The target was shikimate kinase from Pseudomonadota, possibly one domain of it, an enzyme that phosphorylates shikimate on the route to the aromatic amino acids. The binder was a helical minibinder of 76 residues. Structures and binding outcomes alike were computed from models, so experiments might tell a different story.

Target sequence: MLDLKRSVVLVGMMGCGKTAIGSRLAIAAEMPFVDLDNLIEENEKMSVNEIFEKYGEDYFRKKERQAIDDVLNSKLCILATGGGAFMNYNTRQLIKKLGISVYIRADYDVLLERVVRKNTRPLLENGDKGKILKELMDKRCPIYEEADITVDSSESVHEDVVNKIIEELSGRLEKAEC

Starting design: SDKERKDLIEFILKLFKEYKISPKDAEEFLKKVKKIPASQNHKVLRLAKKFAEKKNPKFEEYKEDLKEYFRMVYLD

A model of the two together, with the target as the first chain:
Amino acid sequence: MLDLKRSVVLVGMMGCGKTAIGSRLAIAAEMPFVDLDNLIEENEKMSVNEIFEKYGEDYFRKKERQAIDDVLNSKLCILATGGGAFMNYNTRQLIKKLGISVYIRADYDVLLERVVRKNTRPLLENGDKGKILKELMDKRCPIYEEADITVDSSESVHEDVVNKIIEELSGRLEKAEC
Amino acid sequence: SDKERKDLIEFILKLFKEYKISPKDAEEFLKKVKKIPASQNHKVLRLAKKFAEKKNPKFEEYKEDLKEYFRMVYLD
């Protein structure tokens, strides 16, 4: 049904559902699903945490951008990115050139609940995680809004979000034919 | 950036307090951090891990809190 000429690149905050929504979207679109962090780990033969700790942020972002460039030039896919990937200007320009970016937006309260659920340790109290999340959202969300498509996932199950993304992609194909 | 360094140090000092690392050890940590360029926050992470390893019987929990912070700020 969908005849996409470009890959779809999912962006958004931690907890917004990029992997779960991305894998479902890939099935519906009959396209491969690629998790960017897994791709980087395969290329570097170490975890993304180990890459950052050993070589630092600048090295990690360079490898991240290289992986995006390689995969988007080699095949049509649904690519899920880490939360920081879209923050780099050169990476955003690369994504604009080679793909269709989709911001999976969720409210602070929804994201906080999902982040808190992952970690039951009392040493990072909900207040501390909430402050970190809020500050990151303040920095990142205006930039995620530069994505080609924005869908709200706050009150939706994954299948509904996938359907919203498909509707947006279909509308863009119809406009391009006109 | 200078803000990223400041935020990182504030978080590490919170962990030092929570994991009962002494003010003297925290002061030693801060002196060593001043020698680390602002572009190399991964070295601050490594230094913080070494401090906790020597001083805190709950080192694995501390290490996980540091890992989670860096994942939230830099990776996720």

The starting design met the target mainly through helices 1, 3 and 4. On helix 4, the binder's Leu75 lay against the target's Val48, Asn49 and Phe60, while Tyr74 covered Phe52 and Glu57. Tyr69 and Met72 reached Ile132, and Met72 also touched Met14. On helix 3, His42 covered Phe52, Glu53, Tyr55 and Gly56, and Arg46 and Lys49 both engaged Glu53. On helix 1, Phe11 met Leu124, Lys14 paired with Asp128, and Glu18 and Tyr19 touched Leu123. Some charges sat awkwardly: the binder's Glu4 was near the target's Glu57, Asp7 near Glu135, Lys3 near Lys139, and the C-terminal Asp76 near Asp37. This design was the first baseline.

## Candidate 1: Glu4 to Lys

This substitution on helix 1 left computed binding about level, and the baseline stayed as it was. Glu4 had faced the target's Glu57, like charge against like. Lys4 reversed the sign and formed a salt bridge with Glu57 in the model. Elsewhere, the binder's Leu45 gained contact with Phe52, but the backbone of Val73 lost its hydrogen bond to Arg140. The lost bond may have offset the better charge match.

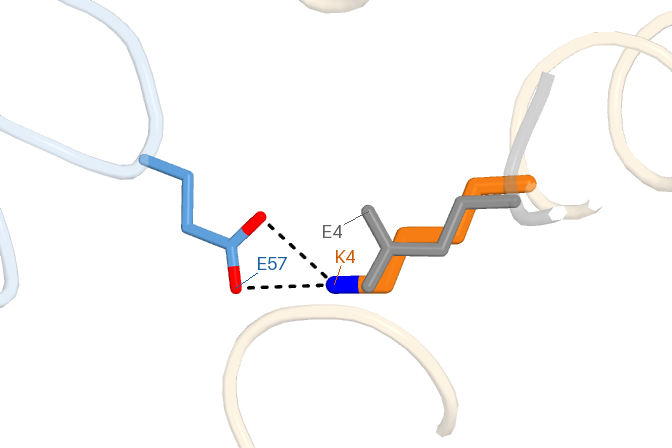
Close-up of Glu4 to Lys near the target's Glu57, with the old side chain gray, the new one orange and the target's residues blue. Each close-up shows one of several predicted models, with close polar atoms joined by dashes; some don't hold up in repeat predictions, and the text doesn't count them.

## Candidate 2: Phe11 to Tyr and Tyr62 to Arg

Together, these two substitutions were computed to be unfavorable, and neither was carried forward. Phe11, on helix 1, had rested against the target's Leu124; the model could not place Tyr11 reliably. Tyr62, on helix 4, had no steady contact with the target, and Arg62 was not placed with confidence either. Tyrosine's added hydroxyl may suit the hydrophobic Leu124 less well than plain phenylalanine, but the pair was never separated, so the loss cannot be assigned to either position.

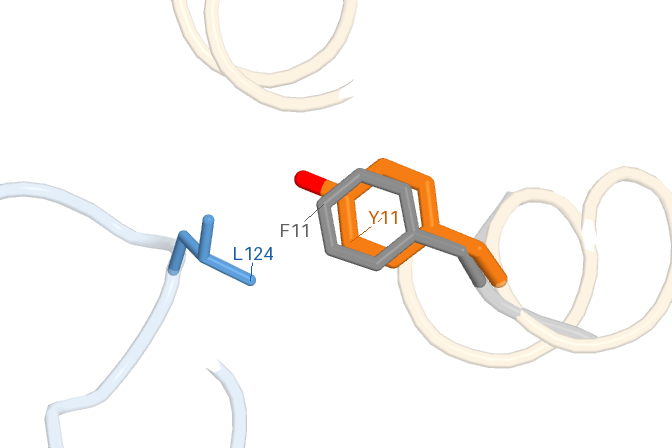
Close-up of Phe11 to Tyr beside the target's Leu124.

## Candidate 3: His42 to Ser

Computed binding went down with this single substitution, so the baseline kept His42. On helix 3, that histidine had touched four neighboring target residues: Phe52, Glu53, Tyr55 and Gly56. Ser42 had no dependable position in the model, and those contacts could no longer be counted on. Serine is much smaller and has no ring, so it probably could not cover the same surface.

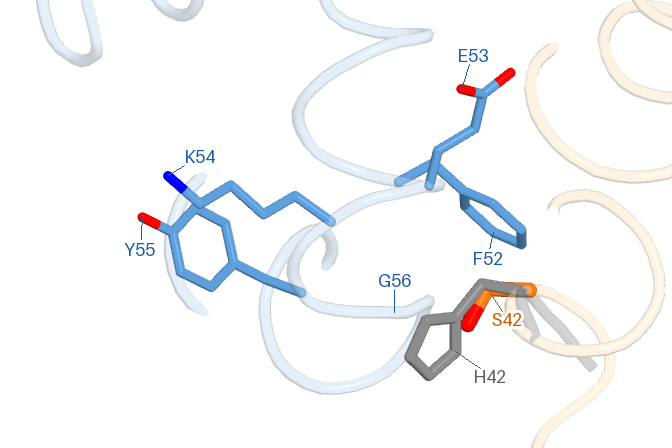
Close-up of His42 to Ser beside the target's Phe52, Glu53, Lys54, Tyr55 and Gly56.

## Candidate 4: Glu61 to Asn

Here the prediction hardly moved, and the substitution was not kept. Glu61, on helix 4, had made only a glancing contact with the target's Arg121, and Asn61 did the same. The binder's Tyr19 lost its packing against Leu123 in this model. With so little contact at position 61 before or after, removing its charge probably had little to act on.

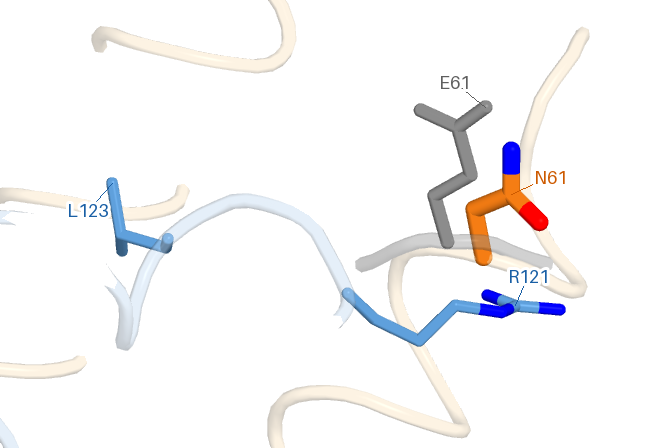
Close-up of Glu61 to Asn near the target's Arg121 and Leu123.

## Candidate 5: Glu18 to Lys and Phe70 to Ile

The pair was computed to be favorable, and both substitutions entered the baseline. On helix 1, Glu18 had packed against the target's Leu123, whereas Lys18 only grazed Pro122 and Leu123. On helix 4, Ile70 kept the contact with Phe52 that Phe70 had made, one hydrophobic side chain replacing another.

Other contacts shifted too. Leu45 reached Phe52, the backbone of Lys67 bonded to Asn49, and Arg71 formed a salt bridge with Asp37. Against that, Tyr19 lost Leu123 and the backbone of Val73 lost Arg140. The contacts do not show which substitution mattered more.

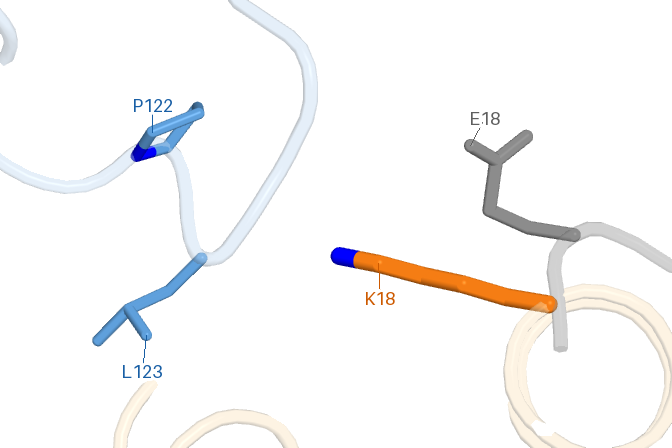
Close-up of Glu18 to Lys beside the target's Pro122 and Leu123.

## Candidate 6: Asp65 to Glu

Computed binding went up, and Glu65 joined the baseline. This helix 4 position touched the target's Leu123 both before and after, and the negative charge was unchanged. The one listed gain lay elsewhere, where the binder's Ile70 now also met Glu53. Glutamate is one methylene longer than aspartate, which may have helped it lie against Leu123, though the contacts alone do not prove it.

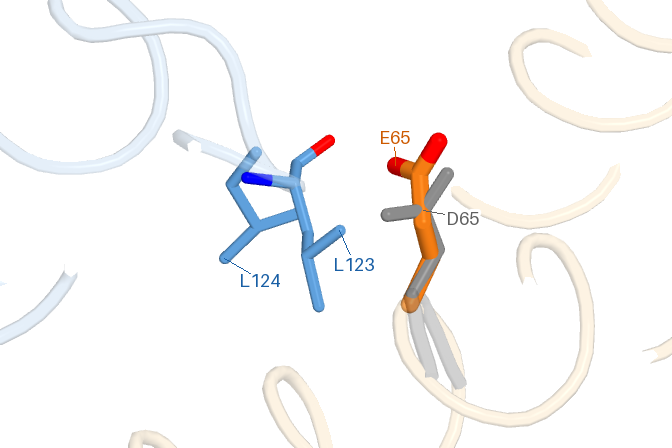
Close-up of Asp65 to Glu beside the target's Leu123 and Leu124.

## Candidate 7: Lys18 to Trp

This substitution was computed to be unfavorable, and Lys18 stayed in the baseline. In the current baseline, the lysine side chain made a hydrogen bond to the backbone of the target's Leu123. Trp18 packed against Leu123 instead. Glu65 gained a contact with Leu124, but Glu68 lost both its packing there and its hydrogen bond to that residue's backbone. Tryptophan offered more hydrophobic surface, yet it probably did not make up for the polar contacts that disappeared.

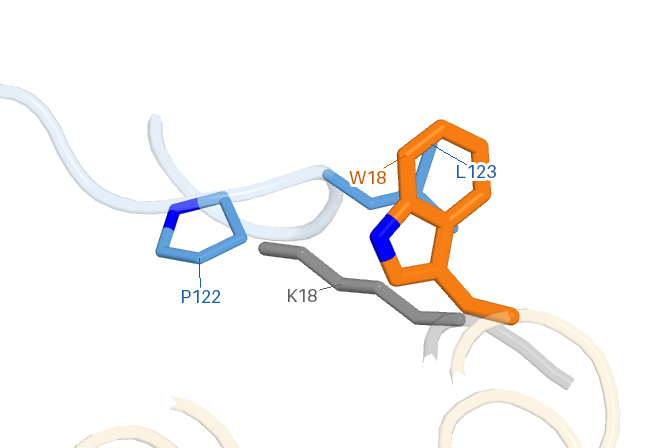
Close-up of Lys18 to Trp beside the target's Pro122 and Leu123.

## Candidate 8: Asp76 to Glu

At the binder's C-terminal residue, this substitution sent computed binding up and became part of the baseline. Asp76 had packed against the target's Met14. Glu76 kept that contact, while its backbone bonded to the backbone of Gly83 and to Arg140.

The rest of the interface rearranged as well. Glu10 paired with Lys131, Phe11 reached Leu123 and Lys14 touched Leu124. Lys18 lost its hydrogen bond to the backbone of Leu123, and Glu68 lost its contacts with Leu124. The acid was kept, so the gain may owe more to the new backbone bonds than to any change in charge.

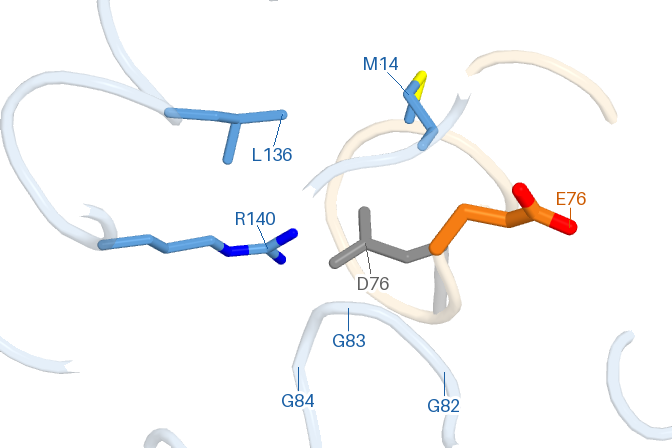
Close-up of Asp76 to Glu near the target's Met14, Gly82, Gly83, Gly84, Leu136 and Arg140.

## Candidate 9: Glu4 to Lys and Glu76 to Asp

This pair brought back the earlier helix 1 substitution and returned position 76 to its original residue. It was computed to be favorable, and both changes were carried forward.

Glu4 had been near Glu57 but also paired with the target's Lys139; Lys4 paired with Glu57 instead. Asp76 kept Met14 and the backbone bond to Arg140, and its backbone now also bonded to Arg61 and to the backbone of Gly84. Its side chain formed a hydrogen bond to the backbone of Gly83 and a salt bridge with Arg140.

Leu45 gained Glu53, Glu68 paired with Lys129, and Arg71 met Asn49. The newer contacts of Glu10, Phe11 and Lys14 were lost. Opposite charges meeting at both substituted positions may explain the gain, but the two contributions were not separated.

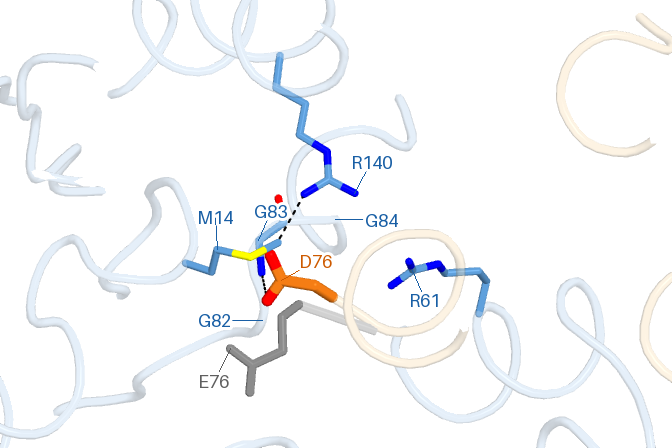
Close-up of Glu76 to Asp near the target's Met14, Arg61, Gly82, Gly83, Gly84 and Arg140.

## Candidate 10: Arg46 to Phe and Leu75 to Glu

Computed binding went down sharply, and the baseline was left alone. Arg46, on helix 3, had packed against the target's Glu53 and bonded to its backbone. Leu75, near the end of helix 4, had packed against Val48, Asn49, Phe52 and Phe60. Neither Phe46 nor Glu75 could be placed reliably. A charged glutamate is a poor match for a largely hydrophobic surface, which may account for part of the drop, but this pair does not isolate it.

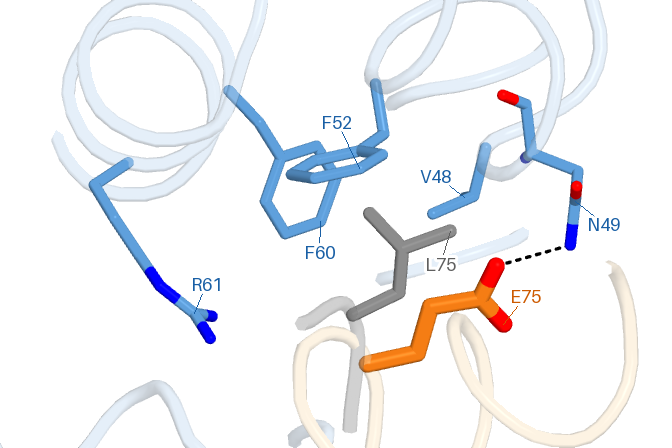
Close-up of Leu75 to Glu near the target's Val48, Asn49, Phe52, Phe60 and Arg61.

## Candidate 11: Leu75 to His

Alone at position 75, this substitution was computed to be strongly unfavorable, and Leu75 remained. His75 still touched the target's Val48 and Phe52 but lost Asn49 and Phe60. Its backbone gained bonds to Arg61 and to the backbone of Gly84, which did not rescue the prediction. Nearby, Arg71 lost Asn49, Val73 lost Ile132, and Asp76 lost its backbone bond to Arg61 and came close to Asp37, another acid. Histidine is more polar than leucine, so it probably suited this hydrophobic contact less well.

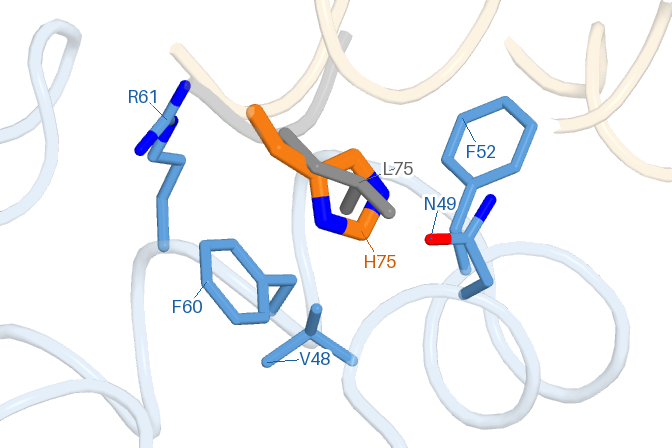
Close-up of Leu75 to His near the target's Val48, Asn49, Phe52, Phe60 and Arg61.

## Candidate 12: Asp76 to Leu

The result was a large fall in computed binding, and the baseline held on to Asp76. Leu76 kept the packing against the target's Met14 and the backbone bond to Arg140. The salt bridge with Arg140, the side-chain bond to the backbone of Gly83, and the backbone bonds to Arg61 and Gly84 all went. Val73 also lost Ile132. Leucine has no charge to offer Arg140, which is the likeliest reason for the drop.

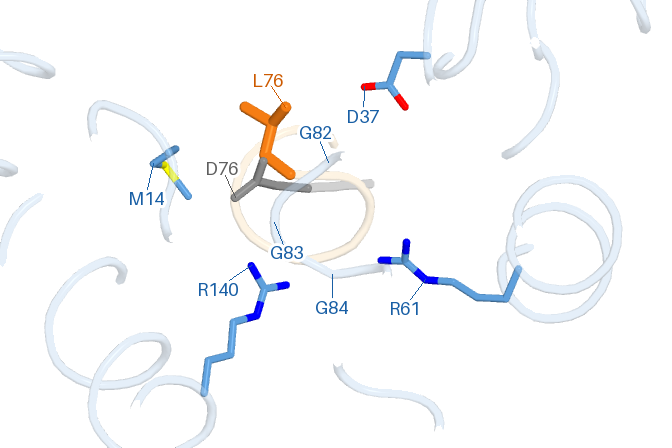
Close-up of Asp76 to Leu near the target's Met14, Asp37, Arg61, Gly82, Gly83, Gly84 and Arg140.

## Candidate 13: Arg46 to His and Tyr74 to Lys

These substitutions together were computed to be strongly unfavorable, so both original residues stayed. Arg46 had its packing and backbone hydrogen bond at the target's Glu53. Tyr74, on helix 4, had packed against Phe52 and Glu57, with its own backbone bonded to Arg61. The model settled on no clear position for His46 or Lys74. Lysine lacks the aromatic ring that tyrosine set against Phe52, a plausible part of the loss, though the two effects remain tangled.

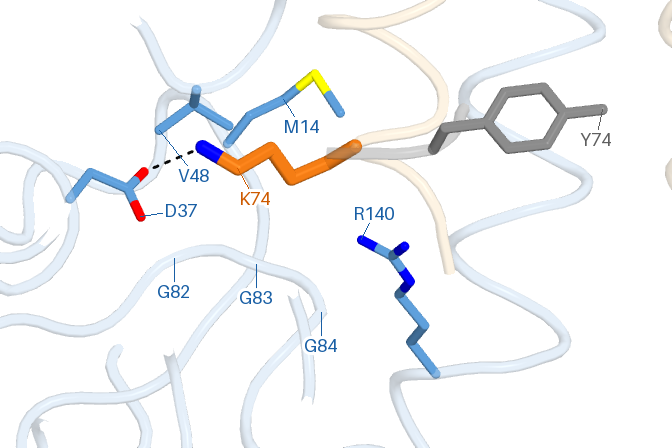
Close-up of Tyr74 to Lys, drawn with the target's Met14, Asp37, Val48, Gly82, Gly83, Gly84 and Arg140.

## Candidate 14: Leu75 to Met

Computed binding went down here too, and leucine was retained. Met75 kept the target's Val48, Phe52 and Phe60 but lost Asn49, and the binder's Arg71 lost Asn49 as well. Methionine is also hydrophobic, which may be why this fall was smaller than the one with histidine, but its more flexible chain was evidently no improvement in the model.

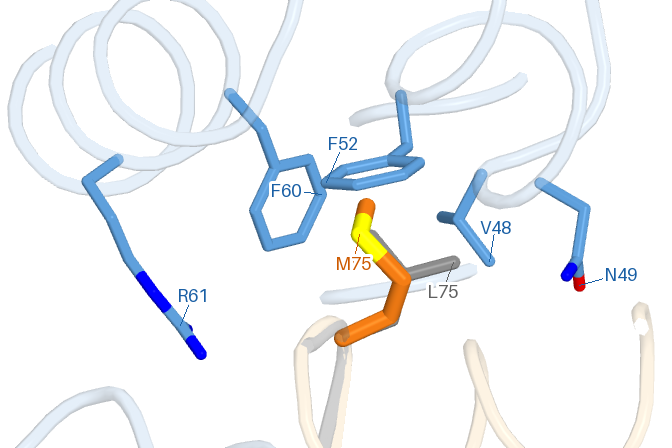
Close-up of Leu75 to Met near the target's Val48, Asn49, Phe52, Phe60 and Arg61.

## Candidate 15: Glu65 to Val and Asp76 to Tyr

The combination was computed to be unfavorable, and the baseline was unchanged. Val65 still packed against the target's Leu123. Tyr76 kept Met14, the backbone bonds to Arg61 and Arg140, and the one to the backbone of Gly84. It lost the salt bridge with Arg140 and the side-chain bond to the backbone of Gly83, and Arg71 lost Asn49. The missing negative charge at position 76 may have contributed, but the effect of Val65 was not isolated.

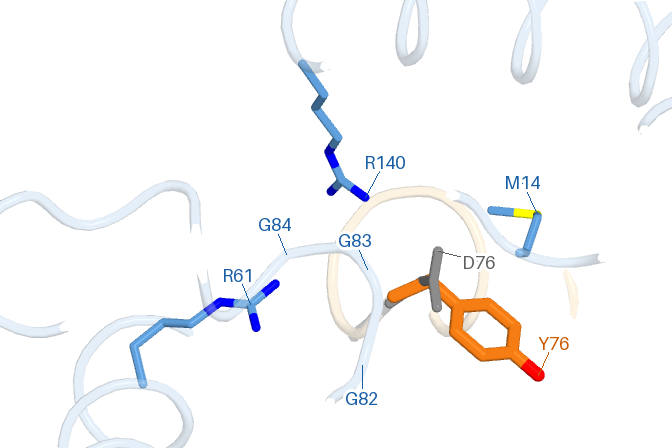
Close-up of Asp76 to Tyr near the target's Met14, Arg61, Gly82, Gly83, Gly84 and Arg140.

## The design that came out ahead

The best design overall was candidate 9, with computed binding far above that of the starting design. It differed from the start at four positions: Lys4, Lys18, Glu65 and Ile70. Position 76 ended as the original aspartate.

Final design: SDKKRKDLIEFILKLFKKYKISPKDAEEFLKKVKKIPASQNHKVLRLAKKFAEKKNPKFEEYKEELKEYIRMVYLD

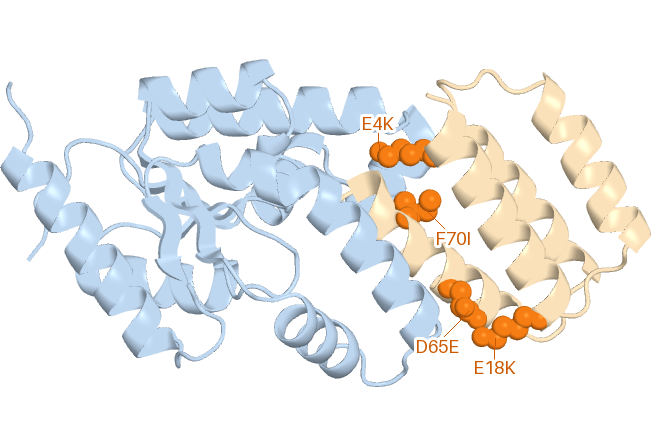
The whole final complex, with the target pale blue, the binder pale orange and the side chains that differ from the start shown as orange spheres.

## What this target wants from a binder

The predictions favor a binder whose helix 4 ends in a close hydrophobic and acidic contact. Position 75 wants leucine against the target's Val48, Asn49, Phe52 and Phe60; methionine was computed to be worse and histidine far worse, and glutamate fell far behind in a pair. Position 76 wants a short acid that can reach Arg140 and the backbone of Gly83. Leucine there was strongly unfavorable, and tyrosine did poorly alongside another change.

On helix 3, His42 is worth keeping over serine for its cover of Phe52 through Gly56. Arg46 and Tyr74 look valuable by their contacts, but they were only changed in pairs, so their individual weight is unsettled. The same caution applies to Phe11 against Leu124.

Around Leu123, the predictions favor glutamate over aspartate at position 65 and lysine over tryptophan at position 18. Lysine's advantage over the original Glu18 was never tested apart from Ile70. Lys4 suits the acidic Glu57, but alone it made no clear difference. Position 61 seems to matter little.

In short, the predictions favor hydrophobic side chains on the Val48, Phe52 and Phe60 surface, an acid at Arg140, and basic residues facing Glu53, Glu57 and Asp128. They advise against polar or charged replacements at position 75 and against losing the acid at position 76.